Nanobody mutations against a CatA-like O-acetyltransferase

The target is a CatA-like O-acetyltransferase from Blautia.

Target sequence: TGIYEYFNSLAYPYVGVTVTVDITALLAFIRAKKLPFFLTICYCVSRAANQVSEFKQRILNNQIVEYDYCLTSHAVALSDGTYCYCDLDSNLSFDDYISYAAREQEKAKQQNSINEEEDDILGKIFISTIPWISYTALINPTPVPADSNPRITWGKYFMQNNKVLLPISVLCHHALIDGLHISKFYEFLDKEIITIIR

Starting nanobody, numbered sequentially along the chain: EVQLVESGGGLVQPGGSLTLSCAASGFISSLKAMAWYRQAPGKKRELVAGIFRNGGTLYADSVKGRFTISRDNAKNSVYLQMNSLRAEDTAVYYCAATRSRRRRGDLSFEYWGQGTLVTVSS

Here is the predicted structure of the unmutated complex.
Amino acid sequence: TGIYEYFNSLAYPYVGVTVTVDITALLAFIRAKKLPFFLTICYCVSRAANQVSEFKQRILNNQIVEYDYCLTSHAVALSDGTYCYCDLDSNLSFDDYISYAAREQEKAKQQNSINEEEDDILGKIFISTIPWISYTALINPTPVPADSNPRITWGKYFMQNNKVLLPISVLCHHALIDGLHISKFYEFLDKEIITIIR
Amino acid sequence: EVQLVESGGGLVQPGGSLTLSCAASGFISSLKAMAWYRQAPGKKRELVAGIFRNGGTLYADSVKGRFTISRDNAKNSVYLQMNSLRAEDTAVYYCAATRSRRRRGDLSFEYWGQGTLVTVSS
Repeated sequence: TGIYEYFNSLAYPYVGVTVTVDITALLAFIRAKKLPFFLTICYCVSRAANQVSEFKQRILNNQIVEYDYCLTSHAVALSDGTYCYCDLDSNLSFDDYISYAAREQEKAKQQNSINEEEDDILGKIFISTIPWISYTALINPTPVPADSNPRITWGKYFMQNNKVLLPISVLCHHALIDGLHISKFYEFLDKEIITIIR
Repeated sequence: EVQLVESGGGLVQPGGSLTLSCAASGFISSLKAMAWYRQAPGKKRELVAGIFRNGGTLYADSVKGRFTISRDNAKNSVYLQMNSLRAEDTAVYYCAATRSRRRRGDLSFEYWGQGTLVTVSS
């Protein structure tokens, strides 16, 4: 359509928002069960994203394609100060995912170099964190030419009005994803959080 | 050097099914991705389905739910099962593969088959 062609022609064709997500009950659950915070959030955002068709769409050679299921990819710091990537499949029960994801992170730490081009990078949802900052807005670096992978980032949670709030940001290619799709992502995210706690 | 040979094309009625095969002359387990493309007369060549070394699959919107890509490493082959065929699926179908590493977001194919014609007509 004309709208697709317009946004795909821009130098910066992304749209993004930051929403503070209520994780009060989830954080309590994480602490009680001694669960890894990062991997728990990663599971929730990954499953939420995979329920929105447009988050599974990509632009490949000016053609829209859609994945059956998208894995997440996040950087893992190595002891020498470099990074390696860890790809995770969230199409599992939460219990199976946590043990699986812990093993995958250990395997990634055994690598000697960044290897983001090994497999299906086009289908990845890119995960990052800024765990030191309770930020209110985020500006992402992006490649030139633009890619179409969604990016999900979260910061440091904080207390407000007896709630624990986590700033979670998405950045998406606007030729594929608009504000309605982003709003559905956050709705599914809230549902995934509730599902895990039960 | 990878050589790709497609087979299984032919004439089929609307609503019918057809299975395309792509035999590779090298180890397909070493390939980063394999795909089926198609080109109808007067149209640009378009991706139909792709499969990656890790098993991930993707489909063009126009074929999702009707076509299935699969891989058999033991037979060194990739398949495209095409169901509920429509007249607009008429095209020459090409198998493609790549061994090369990719930058983030890029996907290009360096090995191509000769193509096999699929005609969907009553």

All structures and effects on binding here are computed rather than measured, so they are best read as plausible guesses.

What happens when the nanobody's Phe52 and Leu58 both change to His, and Arg101 to Gln? Phe52 rests against the target's Tyr67 and Asp120, Leu58 covers its Val65 and Tyr67, and Arg101 grazes its Glu117.

Prediction: This mutant is expected to be a much weaker binder. It cannot be placed reliably on the target. The more polar histidines may pack poorly, but the three effects cannot be separated.

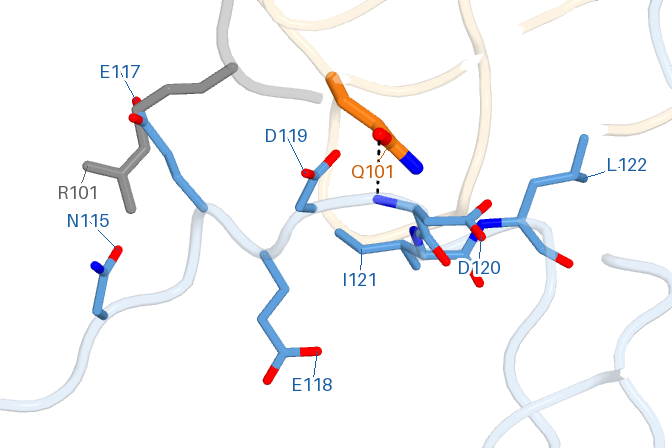
Arg101 to Gln near target Glu117 and Glu118, with the old side chain gray, the new one orange and target residues blue. The close-ups each come from a single predicted structure, whose polar contacts are dashed; the description keeps to bonds found in a majority of the models.

How does the starting design respond to Arg103 to Thr with Leu107 to Ser? In its CDR3 loop, Arg103 brushes target Ile121, and Leu107 lies against target Leu60.

Prediction: The modelled interaction gets far weaker, with no dependable binding arrangement. Small, polar serine probably leaves target Leu60 uncovered, though Thr103 may contribute.

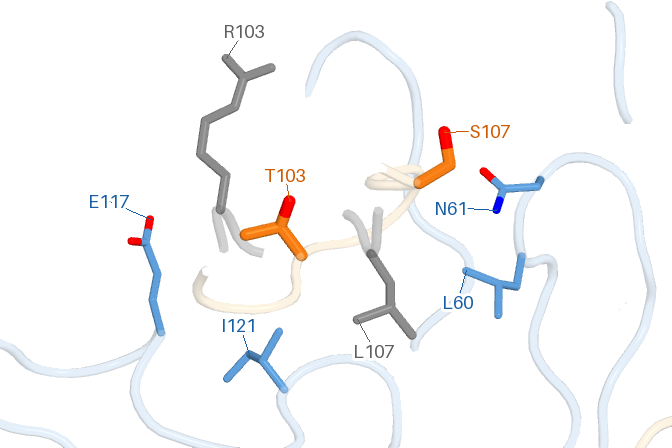
Arg103 to Thr and Leu107 to Ser, overlaid on the earlier complex, near target Leu60 and Ile121.

What about Phe52 to His with Arg53 to Thr, both in CDR2? Phe52 meets target Tyr67 and Asp120, while Arg53 has no regular partner.

Prediction: The pair is predicted to be very harmful, and the contacts become uncertain. Losing the phenyl ring is the likelier cause, although removing a positive charge near an acidic surface could also matter.

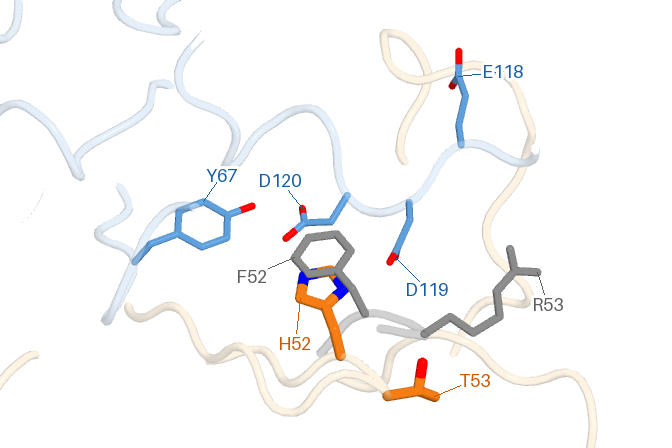
Phe52 to His and Arg53 to Thr near target Tyr67, Asp119 and Asp120.

What follows from Phe52 to Tyr, Gly56 to Ser and Leu58 to Asp? Phe52 and Leu58 share target Tyr67, and Gly56 makes no lasting contact.

Prediction: These mutations are predicted to destabilize the complex greatly, leaving no clear placement. Burying aspartate against target Val65 and Tyr67 would be costly, which is one possible cause.

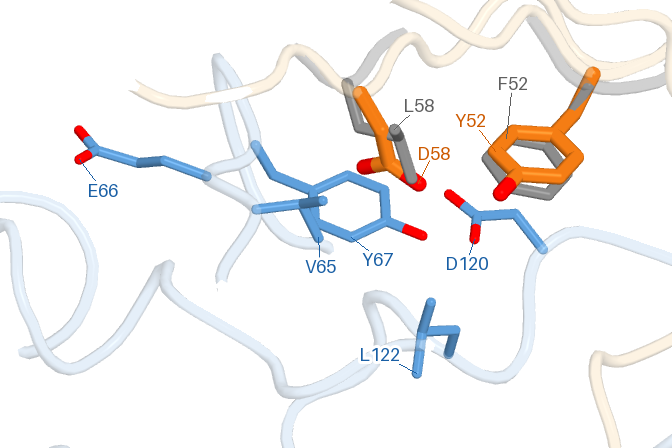
Leu58 to Asp and Phe52 to Tyr, overlaid on the earlier complex, near target Val65, Tyr67 and Asp120.

What does Leu58 to Asn do alone? The leucine sits on Val65 and Tyr67 in a target strand.

Prediction: The predicted effect is strongly negative, and this one mutation suffices to make the docking unreliable. Asparagine is close to leucine in size but polar, suggesting that this patch needs a hydrophobic partner.

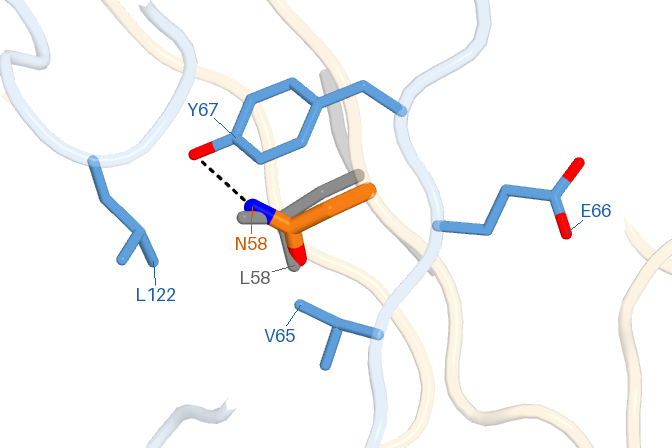
Leu58 to Asn beside target Val65, Glu66 and Tyr67.

How do Leu58 to Lys, Arg102 to His and Gly105 to Phe fare together? Leu58 covers the same patch, Arg102 has no consistent contact, and Gly105 skims target Leu122.

Prediction: A far weaker binder is expected, again without a trustworthy arrangement. Lysine's charge probably suits the hydrophobic patch poorly, and a bulky ring replacing glycine could also distort CDR3.

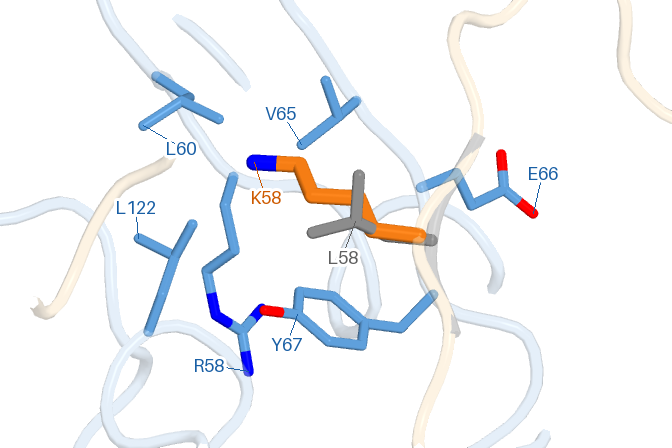
Leu58 to Lys, overlaid on the earlier complex, near target Val65, Tyr67 and Leu122.

What if Phe52 to Tyr and Leu58 to Asn accompany Arg104 to Pro? Phe52 and Leu58 both touch target Tyr67, while Arg104 leans on target Phe126 near the similarly charged Arg151.

Prediction: The combination is predicted to be very harmful, and its contacts are unresolved. Asn58 alone already causes a large loss, so little can be inferred about proline.

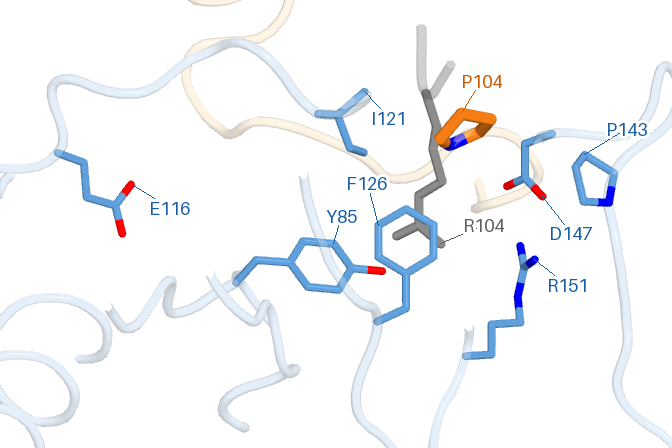
Arg104 to Pro near target Phe126, Asp147 and Arg151.

What is the effect of Arg53 to Lys with Arg103 to Leu? Arg53 lacks a regular partner, and Arg103 lightly meets target Ile121.

Prediction: The predicted effect is positive, and this mutant replaces the start as the working design. Lys53 grazes target Asp119, and Leu103 grazes Ile121. Both pairings make chemical sense, but such faint contacts do not clearly explain the gain.

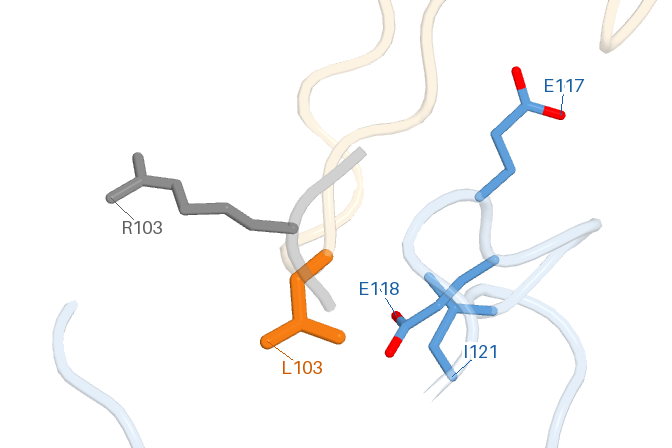
Arg103 to Leu near target Glu117, Glu118 and Ile121.

How does Asp106 to Leu affect the new working design? This CDR3 aspartate just reaches target Asn61.

Prediction: The modelled interaction gets much weaker. Leu106 makes only glancing contact with target Leu60 and Asn61, which leaves the loss unexplained. Aspartate may help maintain the loop's shape.

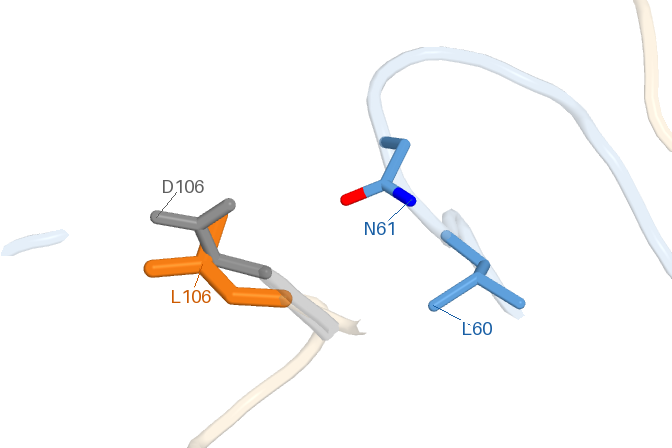
Asp106 to Leu beside target Leu60 and Asn61.

What does Phe52 to Tyr do by itself? It adds a hydroxyl to the ring lying against target Tyr67 and Asp120.

Prediction: The mutation is predicted to destabilize the complex severely. Yet Tyr52 keeps both contacts and forms hydrogen bonds to both residues. Perhaps those bonds do not repay the cost of stripping water from the hydroxyl and making room for it.

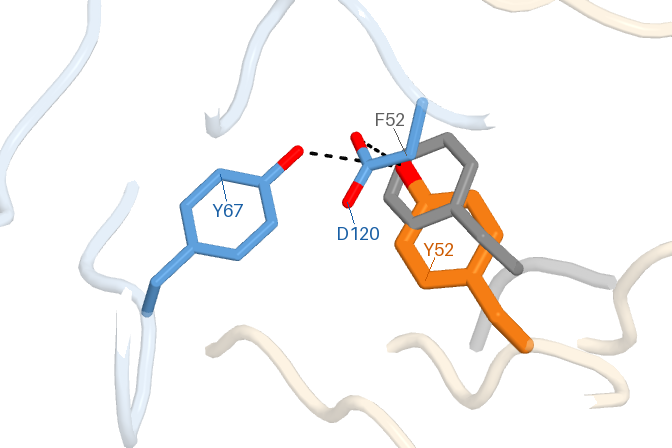
Phe52 to Tyr beside target Tyr67 and Asp120.

What comes of Gly55 to Tyr, Thr57 to Ala and Leu103 to Ser? Gly55 has no lasting contact, Thr57 holds target Asp68 by a backbone hydrogen bond plus another hydrogen bond, and Leu103 brushes target Ile121.

Prediction: This mutant is expected to be a stronger binder, and all three mutations carry forward. Ala57 keeps only the backbone bond, Ser103 skims target Leu60, Ile121 and Leu122, and Tyr55 finds no consistent partner in this model. The threonine hydroxyl seems dispensable, but the source of the gain is unclear.

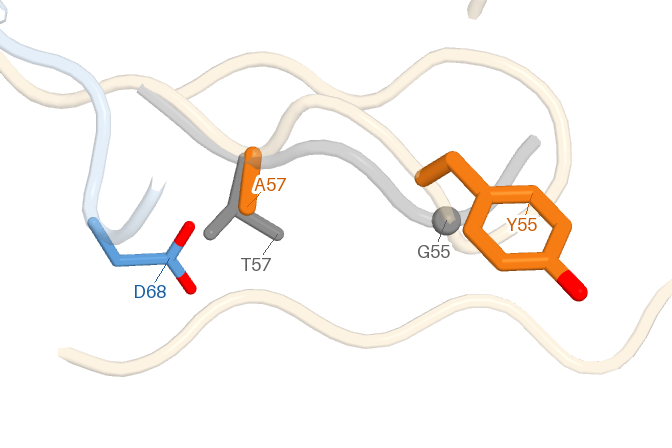
Thr57 to Ala and Gly55 to Tyr, shown with target Asp68.

How does Phe52 to His fare alone? In the current working design, the ring rests on target Asp120.

Prediction: The predicted effect is sharply negative, although His52 stays against Asp120 and gains a hydrogen bond to it. As with tyrosine, a more polar ring seems to cost more than the new bond returns.

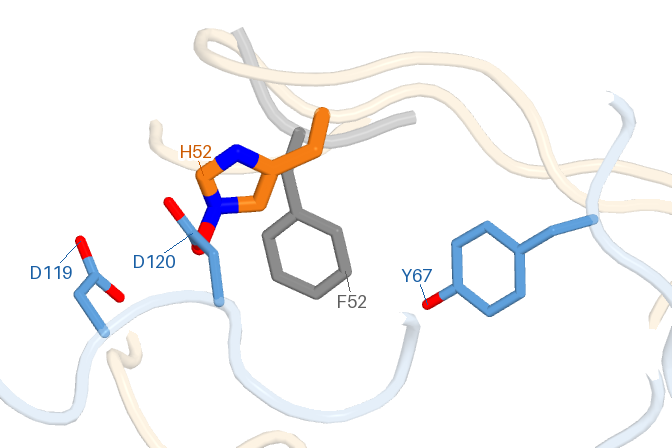
Phe52 to His near target Tyr67, Asp119 and Asp120.

What happens with Ala33 to Phe in CDR1? The alanine makes no regular contact with the target.

Prediction: The mutation is predicted to stabilize the complex and joins the working design. Phe33 settles against target Leu60, probably burying hydrophobic surface that a methyl group cannot reach.

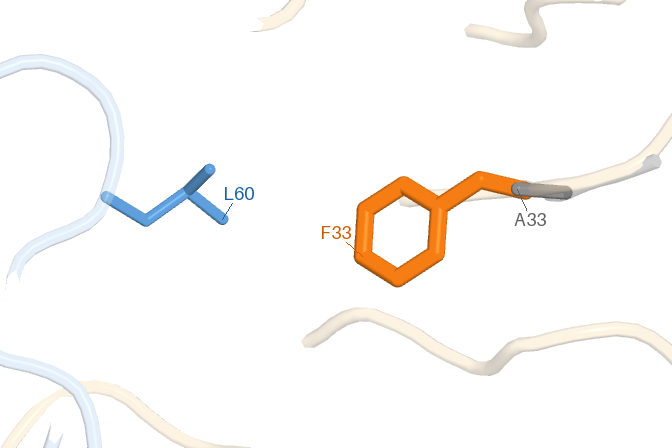
Ala33 to Phe beside target Leu60.

What about Phe33 to Val? This exchanges the ring on target Leu60 for a smaller, branched hydrophobic side chain.

Prediction: The modelled interaction gets weaker, so Phe33 stays. Val33 loses the Leu60 contact, and the nanobody's Arg104 also leaves target Asp147. Like alanine, valine appears too short.

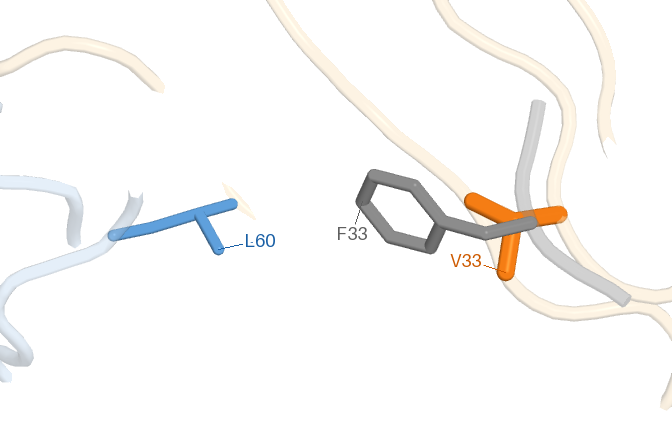
Phe33 to Val beside target Leu60.

What results from Arg102 to Tyr with Arg104 to Glu? In the working design, Arg102 lies against target Glu116 in a salt bridge, and Arg104 rests on target Asp147.

Prediction: The pair is predicted to be harmful. Tyr102 trades the salt bridge for contact with target Ile121 and Leu122, while Glu104 brings negative charge close to Asp147. Poorer charge matching is a likely reason, though neither mutation is tested alone.

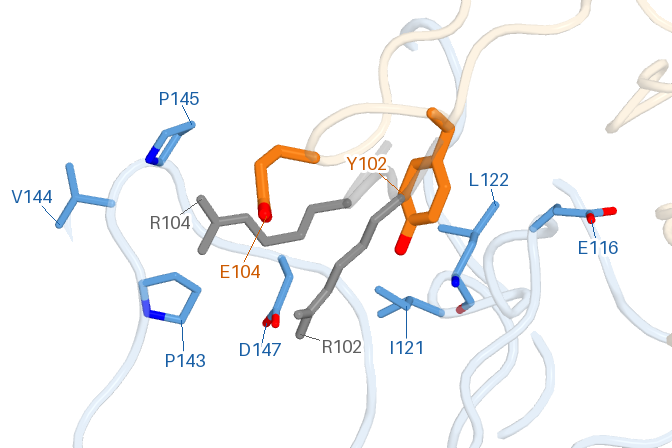
Arg104 to Glu and Arg102 to Tyr near target Glu116, Ile121, Leu122 and Asp147.

How does the working design respond to Leu58 to Val with Tyr59 to Ala? Leu58 covers target Val65 and Tyr67, and Tyr59 forms a backbone hydrogen bond with target Glu66.

Prediction: This mutant is expected to be a much weaker binder. Val58 touches all three target residues, Ala59 keeps the backbone bond, and the nanobody's Lys53 and Lys64 gain salt bridges to target Glu118 and Glu66, respectively. These contacts do not account for the loss, though the smaller side chains may fit less snugly.

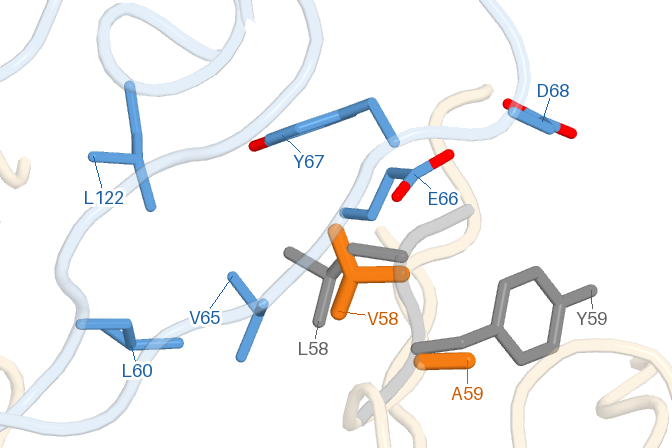
Leu58 to Val and Tyr59 to Ala near target Val65, Glu66 and Tyr67.

The best design overall is expected to be a far stronger binder than the start, and its interface is modelled with confidence. Its net mutations are Ala33 to Phe, Arg53 to Lys, Gly55 to Tyr, Thr57 to Ala and Arg103 to Ser.

Final sequence: EVQLVESGGGLVQPGGSLTLSCAASGFISSLKFMAWYRQAPGKKRELVAGIFKNYGALYADSVKGRFTISRDNAKNSVYLQMNSLRAEDTAVYYCAATRSRRSRGDLSFEYWGQGTLVTVSS

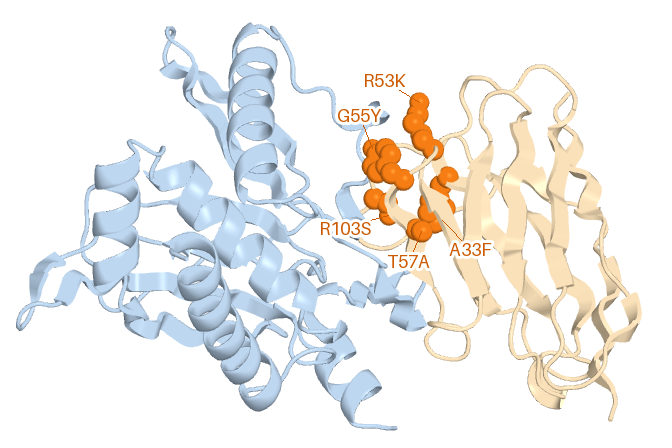
The whole final complex, with the target pale blue, the nanobody pale orange and side chains that differ from the start as orange spheres.

The predictions favor a binder that covers the target's hydrophobic strand residues, with Leu58 on target Val65 and Tyr67, and with Leu107 and a large side chain such as Phe33 on target Leu60. Beside target Asp120, they favor the plain phenyl ring of Phe52. Backbone hydrogen bonds join the binder's Ala57, Tyr59 and Gly105 to target Asp68, Glu66 and Asn61, respectively, and in the final model Tyr55 bonds to the backbone of target Glu118 and Asp120. Arginines at binder positions 102 and 104 appear to suit the target's acidic Glu116 and Asp147.

In the binder, the predictions argue against polar or charged residues at 58, polar rings at 52, short side chains at 33 and leucine in place of Asp106. They also disfavor shrinking 58 and 59 together or replacing both Arg102 and Arg104. An added hydrogen bond or salt bridge is not enough, by itself, to expect stronger binding.